Side-chain preferences of a nanobody against a Micromonospora META domain

The surface covered by the nanobody on the META domain-containing protein from Micromonospora consisted of a stretch of β-strands and the loops beside it. It offered aromatic and aliphatic side chains, accessible backbone groups and a few acidic residues. All structures and effects on binding described here were predicted by computation, and none was measured.

Target sequence: MASSPIVGVWRVRAEGAPFPYHMFAFHSDGILHQSNPPAGNTTTSDTAGLGVWEDRGGAVKARLEEYRLACHDHSITRGVIELTLSVSHNSFTGTAEFNVYDVDDKHLDGPLYATVEGQKVTLV

Starting nanobody sequence: EVQLVESGGGLVQPGRSLTLSCAASGFTVSSYNMGWYRQAPGKQRELVAAIRKDIIHYADSVKGRFTISRDNAKNSIYLQMNSLRPEDTALYYCAARGFPDPGRYWGQGTQVTVSS

Backbone model:
């Protein structure tokens, strides 16, 4: 399959996030993985993000999802991150939109936004 | 020491305009997801408009009528509300929120009442 320039492993920084550093792996079959720190954040414990992506001719659209366990009452929600990325050589820039849903898909919170940037991991 | 102070609410007739202001202290508005939320009696609080850097979002019910803006020099955000309708009646809150952890800073609210 013809590959997008987004295919590969990326070091990602999300401006405005409490832990802004992530690793993304964009697979050629349209699967996306995101790393998260094991400690998560102060209010939730999160699964790793899994999602899908598509290159739409100069813009990469992606959707990452994670389940979140609230630290105070153990309630479960689903975090949804939608990305719009512009790739140039071994870098990308873009925006992230975050929304929260309950397990029955009722919208609970958001949207919230951040800018993101990525640098491709390469063999040197 | 973080404060958000809303102003500009009031009683207005349908079809008229109001401008809400939110002055922030203790942080820089450009560093947060800033937004206007509203809550009518018996309803859940809903997002009206949000601004983060150059990204702006509006609820469908207010698109084309309301405009959010930011003045970094005054460390403030605004909501221009045109063509007001009775269903816009609500307590309007300013909020500063982080990503992805929703922030906690809310103003006390300013009442907007649209009626004949």
């Amino acid at each position: 399959m013809a590959s997008s320039p987004i295919v590969g492993v990326w070091r990602v920084r999300a401006e405005g996030a409490p832990f802004p550093y992530h690793m993304f792996a964009f697979h050629s079959d349209g699967i996306l993985h995101q790393s998260n720190p094991p400690a998560g954040n102060t209010t939730t414990s999160d699964t790793a993000g899994l999602g899908v992506w598509e290159d739409r001719g100069g813009a990469v659209k992606a959707r990452l999802e994670e389940y979140r366990l609230a630290c105070h009452d153990h309630s479960i929600t689903r975090g949804v991150i939608e990305l719009t990325l512009s790739v140039s050589h071994n870098s990308f820039t873009g925006t992230a939109e975050f929304n929260v849903y309950d397990v029955d898909d009722k919208h609970l919170d958001g949207p919230l936004y951040a800018t993101v940037e990525g640098q491709k991991v390469t063999l040197v | 020491e973080v404060q958000l102070v809303e102003s500009g609410g009031g009683l207005v007739q349908p079809g008229r305009s109001l401008t809400l202001s939110c002055a922030a202290s203790g942080f820089t508005v450009s560093s947060y997801n800033m937004g206007w939320y509203r809550q009518a009696p018996g309803k859940q609080r809903e997002l009206v408009a949000a601004i983060r850097k150059d990204i702006i979002h509006y609820a469908d019910s207010v698109k084309g009528r309301f405009t959010i803006s930011r003045d970094n020099a005054k460390n403030s955000i605004y909501l221009q509300m045109n063509s007001l309708r009775p269903e816009d009646t609500a307590l309007y809150y300013c909020a500063a929120r982080g990503f992805p952890d929703p922030g906690r800073y809310w103003g006390q609210g300013t009442q907007v009442t649209v009626s004949s």

Residues are numbered sequentially along each chain, without an antibody numbering scheme. In the starting design, Asn33 of CDR1 and Arg52, Ile55 and His57 of CDR2 gathered around target Tyr113. Phe99 of CDR3 lay against a hydrophobic patch that included target Ala96, Phe98 and Leu112, while binder Lys53 and Arg97 formed salt bridges with target Glu15 and Asp109, respectively. Every substitution was made in the binder, and each variant was built from and compared with the best design so far, called the incumbent.

R52F increased predicted affinity. The arginine had rested against target Tyr113, and the phenylalanine kept that contact while also reaching Ala114. A flat, nonpolar ring probably covered this part of the strand better than a flexible, charged chain. The variant became the incumbent.

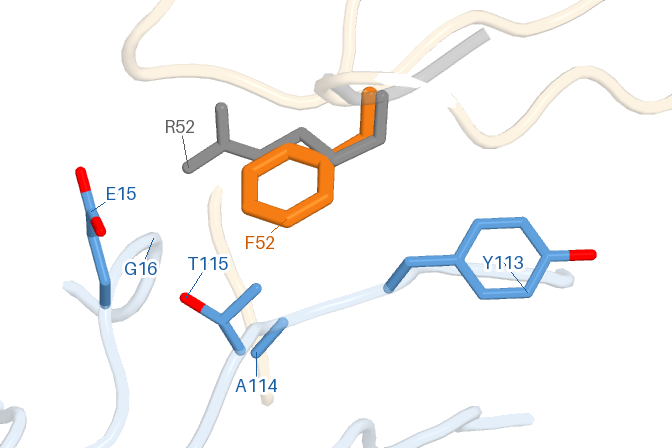
R52F is shown with target Glu15, Gly16 and Tyr113 to Thr115, with the old side chain in gray, the new one in orange and target residues in blue. These views use one predicted model apiece and draw its polar contacts as dashes; a bond that most other predictions lack is treated as absent in the text.

With F52V, predicted binding was much weaker. Valine still touched target Tyr113 but no longer reached Ala114. New contacts from binder Ile55 to target Thr115, and a hydrogen bond from binder His57 to target Tyr113, did not compensate. Hydrophobicity alone thus seemed insufficient at position 52 without the reach of a larger side chain.

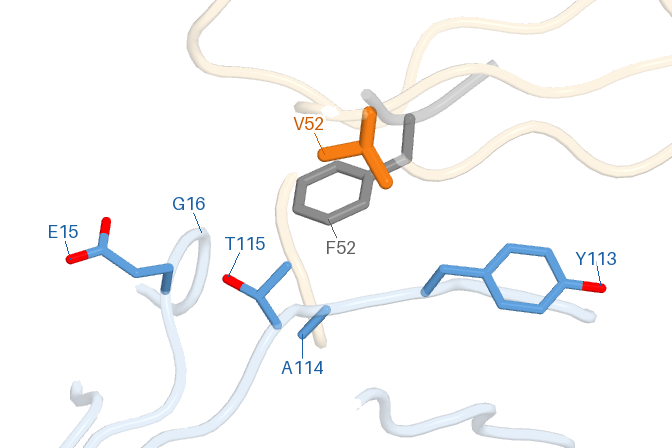
F52V is shown beside target Glu15, Gly16, Tyr113 and Ala114.

I55F+P102E left predicted affinity about the same. Binder Phe55 lay against target Thr95 and Tyr113, just as isoleucine had. In CDR3, Pro102 had only grazed target Asp109, and the glutamate leaned on target Pro18 instead. Both substitutions appeared tolerated, although opposing effects could have cancelled, and neither was kept.

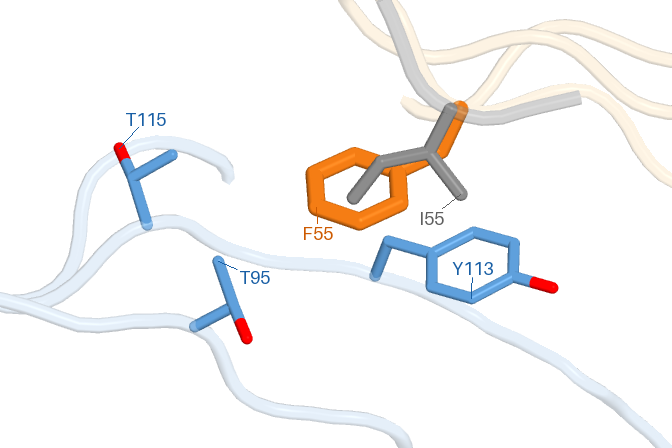
I55F is shown with target Thr95, Tyr113 and Thr115.

N33V was computed to be unfavorable. Valine preserved the packing against target Leu112 and Tyr113 but, lacking an amide, could not make the asparagine's hydrogen bond to the Tyr113 backbone. A main-chain hydrogen bond between binder Phe99 and target Gly16 also disappeared. The asparagine may therefore have helped to position the binder along the strand.

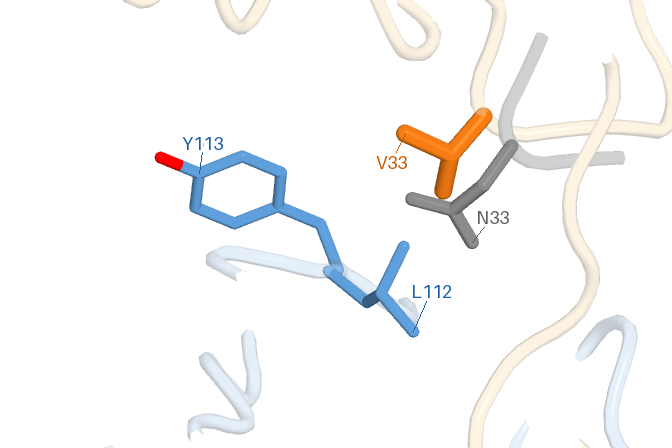
N33V is shown against target Leu112 and Tyr113.

F52I+F99Y underperformed severely in silico. In the incumbent, binder Phe52 covered target Tyr113 and Ala114, and binder Phe99 sat among target residues including Ile81, Ala96, Phe98 and Leu112. The variant could not be placed reliably on the target, so its contacts offered no explanation. The earlier valine result cast suspicion on the similarly branched isoleucine, but this pair did not separate the two substitutions.

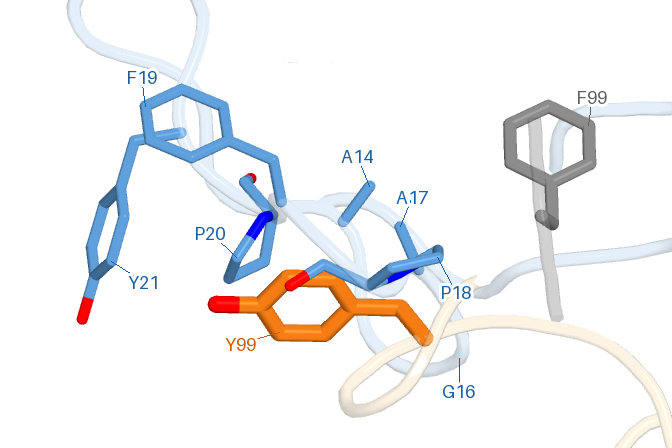
F99Y is shown near target Ala14 and Gly16 to Tyr21, with the variant laid onto the earlier design's pose.

D101S was predicted to be harmless, though it brought no gain. The CDR3 aspartate had lain against target Pro18, whereas serine only brushed Leu112. In this pose, position 101 seemed to contribute little, and the aspartate was retained.

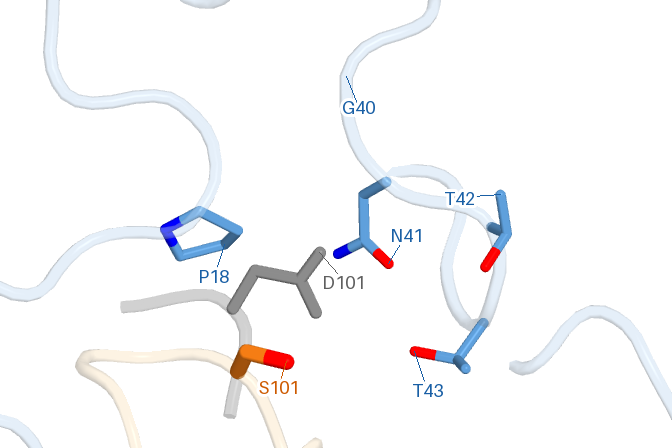
D101S is shown with target Pro18 and Gly40 to Thr43.

F99Y on its own outperformed the incumbent in silico, and the pose shifted. The ring left the hydrophobic patch around target Ala96 and Phe98, and the residue gave up its backbone bond to Gly16 to settle against target Pro18 and Pro20. Binder Asn33 gained a hydrogen bond to the target Gly16 backbone, and binder Phe52 extended onto target Glu15 and Gly16, while binder Pro100 lost touch with target Phe98.

The added hydroxyl may have suited the loop better than the nonpolar patch, and aromatic rings commonly pack well against proline. The result also pointed to isoleucine as the likelier liability in F52I+F99Y. The incumbent now carried R52F+F99Y.

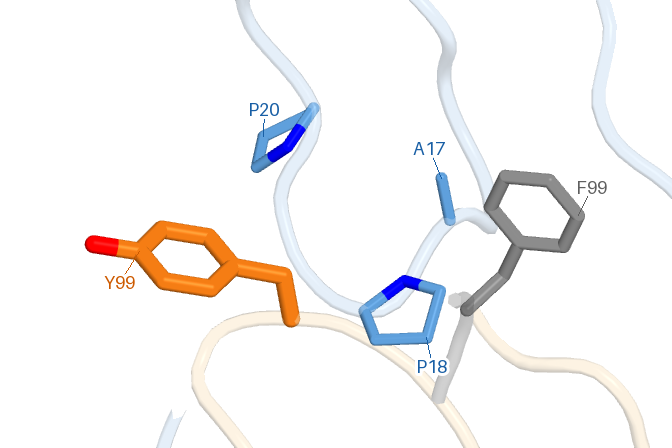
F99Y is shown with target Ala17, Pro18 and Pro20, with the old binder laid onto the new pose.

R97Y decreased predicted affinity. The CDR3 arginine had paired with target Asp109 and rested on Leu112. Tyrosine kept the Leu112 contact and added Pro18 but lost the salt bridge. Hydrogen bonds appeared from binder Tyr37 to target Asp109 and from binder Lys53 to target Thr115, without making up the deficit. The cost could have come from the lost charge or from accommodating a rigid ring.

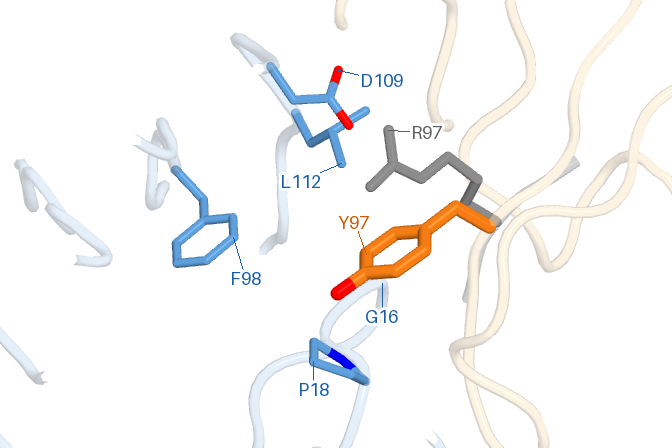
R97Y is shown among target Gly16, Pro18, Phe98, Asp109 and Leu112.

H57W+R97Q was computed to be about neutral and was not adopted. Tryptophan covered target Pro111 and Tyr113 as histidine had, and binder Lys53 gained a hydrogen bond to target Thr115. Glutamine lost the salt bridge to target Asp109 and made only glancing contact with Gly16, Pro18 and Leu112. Unless tryptophan masked a loss, the salt bridge was dispensable, which suggested that the ring had been the problem in R97Y.

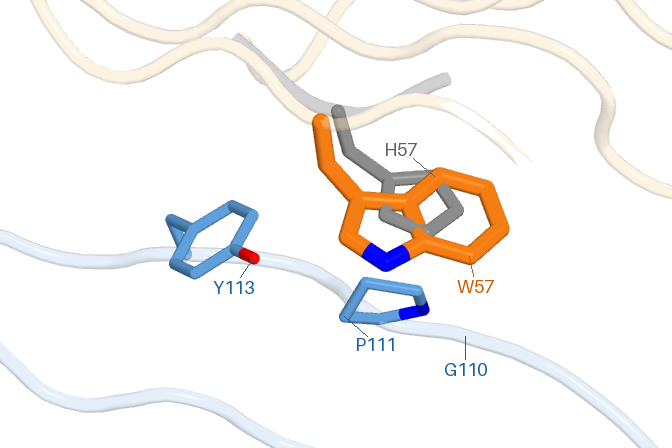
H57W is shown beside target Gly110, Pro111 and Tyr113.

For S31Y+F52N, predicted binding was far weaker, and no dependable model of the complex emerged. Ser31 of CDR1 had scarcely met target Glu15, whereas binder Phe52 had spanned target Glu15, Gly16, Tyr113 and Ala114. Exchanging that ring for a small polar amide was the more plausible cause, though a bulky tyrosine at position 31 may have contributed.

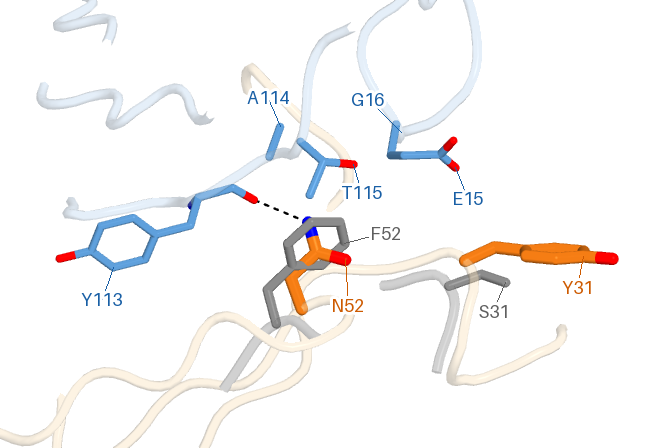
S31Y+F52N is shown with target Glu15, Gly16, Tyr113 and Ala114.

D101N was predicted to be harmful. In the shifted pose, binder Asp101 formed a hydrogen bond with target Thr42, while asparagine held no lasting contact. Binder Pro102 moved against Thr42, and binder Arg97 came close to the like-charged target Arg68. The lost bond and this repulsion could explain the contrast with D101S, which had been tested before the aspartate made that bond.

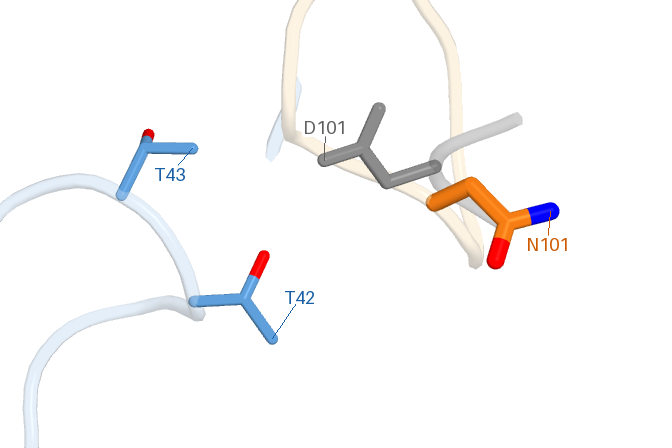
D101N is shown next to target Thr42 and Thr43.

H57W alone made no appreciable difference to predicted affinity. The larger ring met the same target residues, Pro111 and Tyr113, and the hydrogen bond from binder Lys53 to target Thr115 appeared again without evident benefit. It thus seemed less likely that tryptophan had hidden a substantial penalty from R97Q. The incumbent was unchanged.

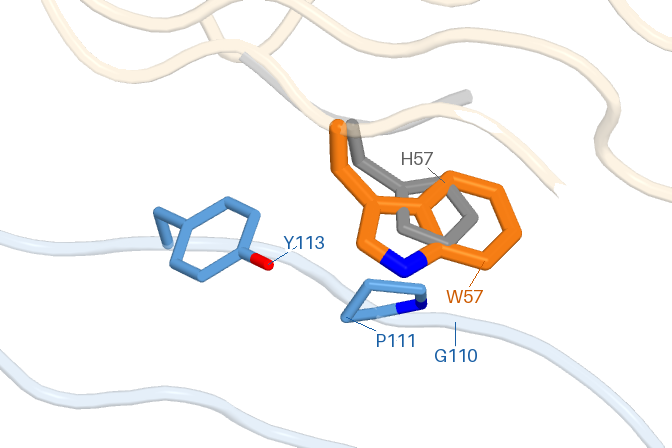
H57W is shown with target Gly110, Pro111 and Tyr113.

N33Q lowered predicted affinity. Asparagine had bonded to the backbones of target Gly16 and Tyr113, linking the loop and the strand. Glutamine, longer by one methylene, bonded to the Pro111 and Tyr113 backbones instead and packed only against Leu112, while binder Lys53 gained its bond to target Thr115. Together with N33V, this suggested that position 33 needed both an amide and a short reach.

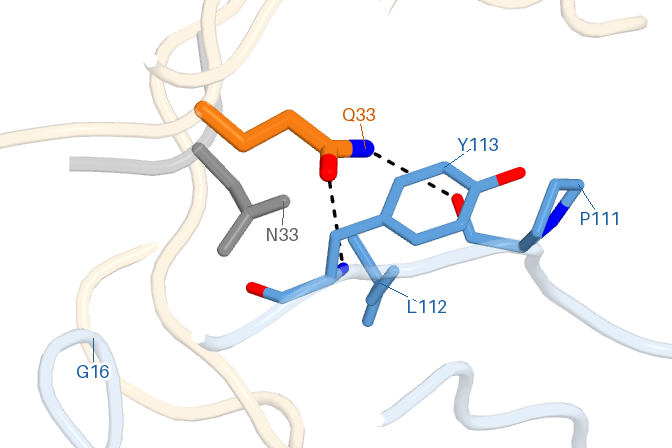
N33Q is shown with target Gly16 and Pro111 to Tyr113.

F52I+K53Q was computed to be strongly unfavorable. The pair removed both the ring lying across target Gly16 and Tyr113 and the positive charge that had paired with target Glu15. The binder's placement became too uncertain for new contacts to be read. The loss could not be divided between the substitutions, although it agreed with the earlier results for branched residues at position 52.

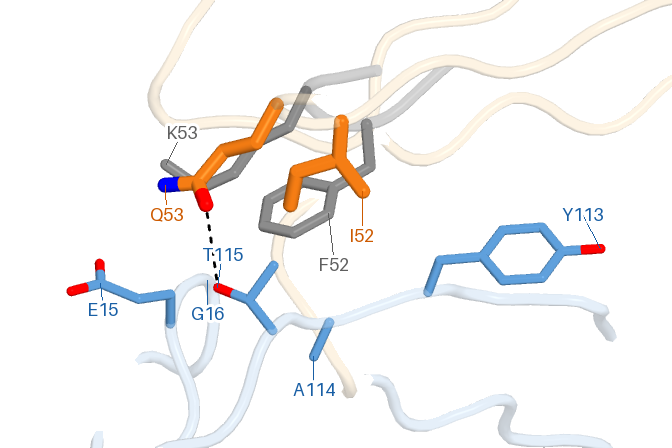
F52I+K53Q is shown with target Glu15, Gly16 and Tyr113 to Thr115.

With F52D+I55V, predicted affinity fell sharply, and again no trustworthy pose was obtained. Aspartate would have put a negative charge near target Glu15 in place of a broad nonpolar surface, and valine shortened the side chain that had met target Thr95 and Tyr113. Either change could have been costly.

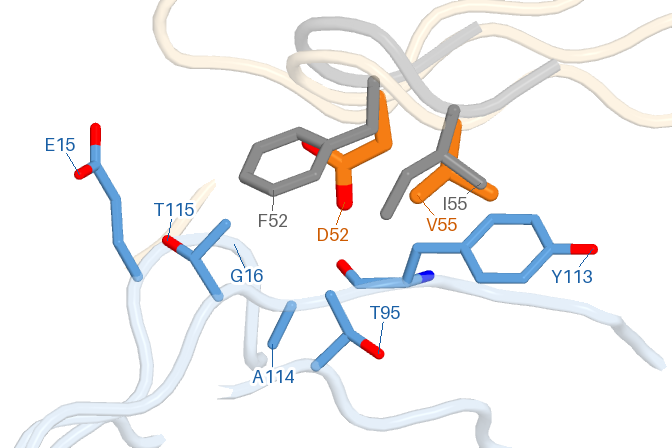
F52D+I55V is shown near target Glu15, Thr95 and Tyr113, with the variant laid onto the earlier design's pose.

I55L+H57I underperformed by a wide margin in silico. Binder Ile55 and His57 had both touched target Tyr113, the former also meeting Thr95 and the latter Pro111. The variant had no well-defined position on the target. Altered branching at 55, loss of the ring at 57, or both may have spoiled the fit around the tyrosine, even with Phe52 still present.

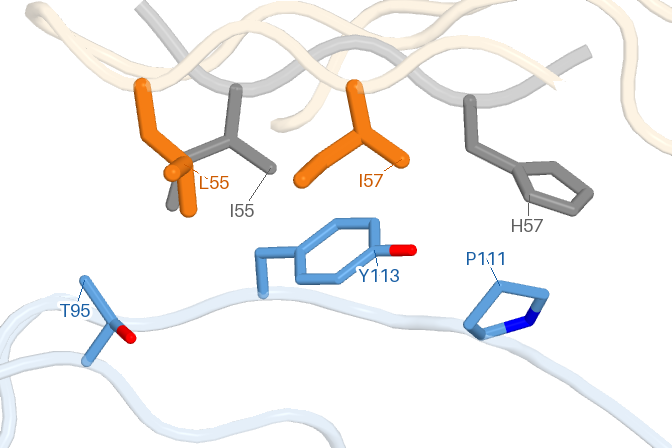
I55L+H57I is shown around target Thr95, Pro111 and Tyr113.

H57W+G98L gave stronger predicted binding. Tryptophan kept the contacts with target Pro111 and Tyr113, and neither glycine nor leucine at CDR3 position 98 engaged the target consistently. Binder Tyr99 moved off target Pro20 and onto Gly16 and Ala17, and binder Lys53 bonded to target Thr115. Meanwhile, binder Asn33 lost its bond to target Gly16, and binder Phe52 its contact with target Glu15.

Because H57W alone had been neutral on the same incumbent, the gain appeared to require Leu98, by itself or together with tryptophan. Replacing a flexible glycine may have steadied CDR3, but the contacts did not establish a mechanism. Both substitutions were carried forward.

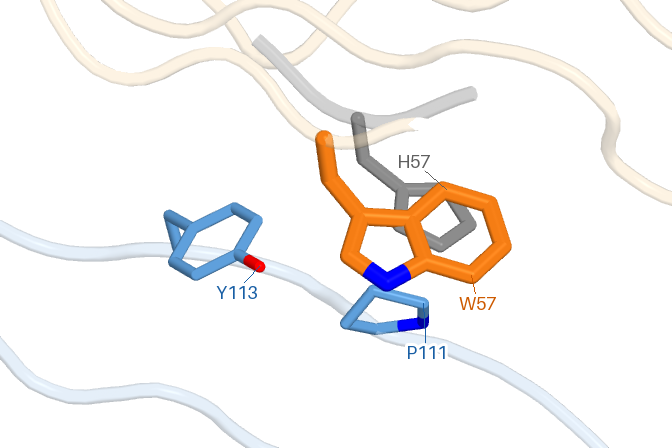
H57W is shown against target Pro111 and Tyr113.

Y99M weakened predicted binding. Tyrosine had lain along target Gly16, Ala17 and Pro18 and touched Leu112. Methionine turned to target Ala96, Phe98, Leu112 and Tyr113 and restored the main-chain bond to Gly16, while binder Pro100 picked up target Pro18. This resembled the earlier phenylalanine arrangement, suggesting that nonpolar side chains were drawn to the hydrophobic patch in a less favorable pose. Tyrosine was retained.

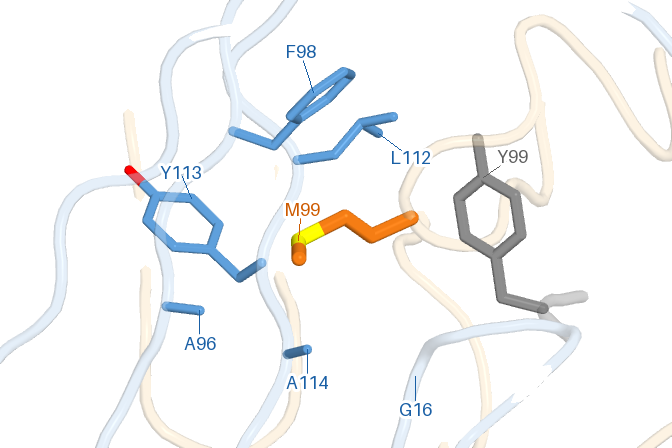
Y99M is shown with target Gly16, Ala96, Phe98 and Leu112 to Ala114, with the old binder laid onto the new pose.

K53S was predicted to be harmful. Lysine had packed against target Glu15 and Thr115, with a salt bridge to the first and a hydrogen bond to the second. Serine, short and uncharged, maintained none of these. Binder Tyr99 also lost target Gly16, and new contacts from binder Pro100 and Pro102 to target Thr42 did not offset the losses. The lysine's reach, its charge or both probably mattered, and it stayed in place.

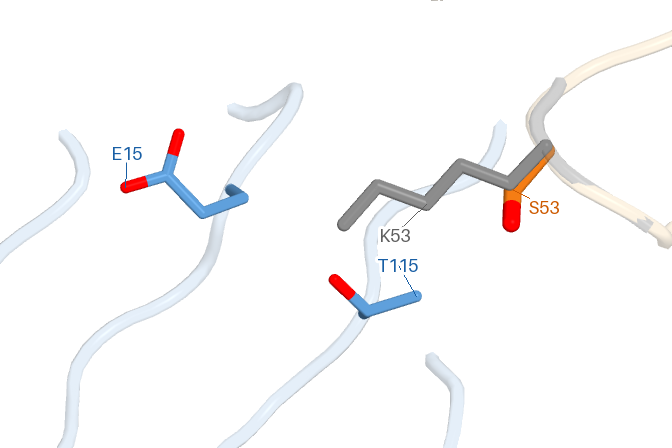
K53S is shown beside target Glu15 and Thr115.

The best design overall carried R52F+H57W+G98L+F99Y. It far outperformed the starting nanobody in silico, and its interface was modelled with confidence.

Final nanobody sequence: EVQLVESGGGLVQPGRSLTLSCAASGFTVSSYNMGWYRQAPGKQRELVAAIFKDIIWYADSVKGRFTISRDNAKNSIYLQMNSLRPEDTALYYCAARLYPDPGRYWGQGTQVTVSS

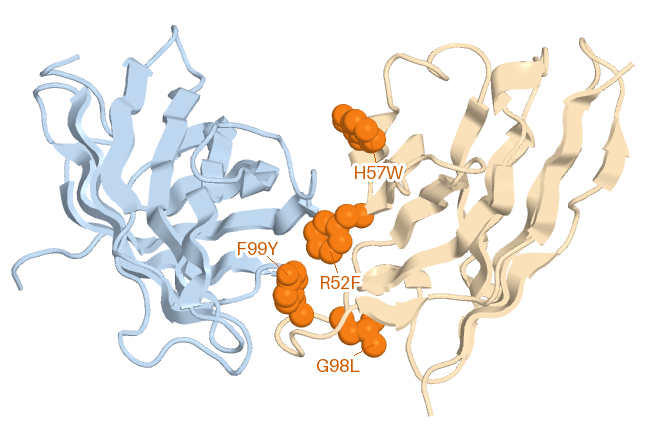
The whole final complex is shown with the target in pale blue, the binder in pale orange and the side chains that differ from the start as orange spheres.

Taken together, the predictions favored a binder that enclosed target Tyr113 while also holding the stretch from Glu15 to Pro18. On the binder, this meant a short amide at 33 to bond to the strand backbone, phenylalanine at 52 to span strand and loop, and lysine at 53 to reach target Glu15 and Thr115. Isoleucine at 55 and a ring at 57, either histidine or tryptophan, completed the enclosure. In CDR3, tyrosine at 99 was preferred to phenylalanine or methionine, and leucine at 98 was favored alongside Trp57. Binder Arg97 and Arg104 both paired with target Asp109 in the final model, although the charge at 97 appeared replaceable.

The predictions argued most strongly against smaller side chains at binder position 52, since every variant carrying one fared far worse, and against combining Leu55 with Ile57. They also disfavored valine or glutamine at 33, serine at 53, tyrosine at 97 and asparagine at 101.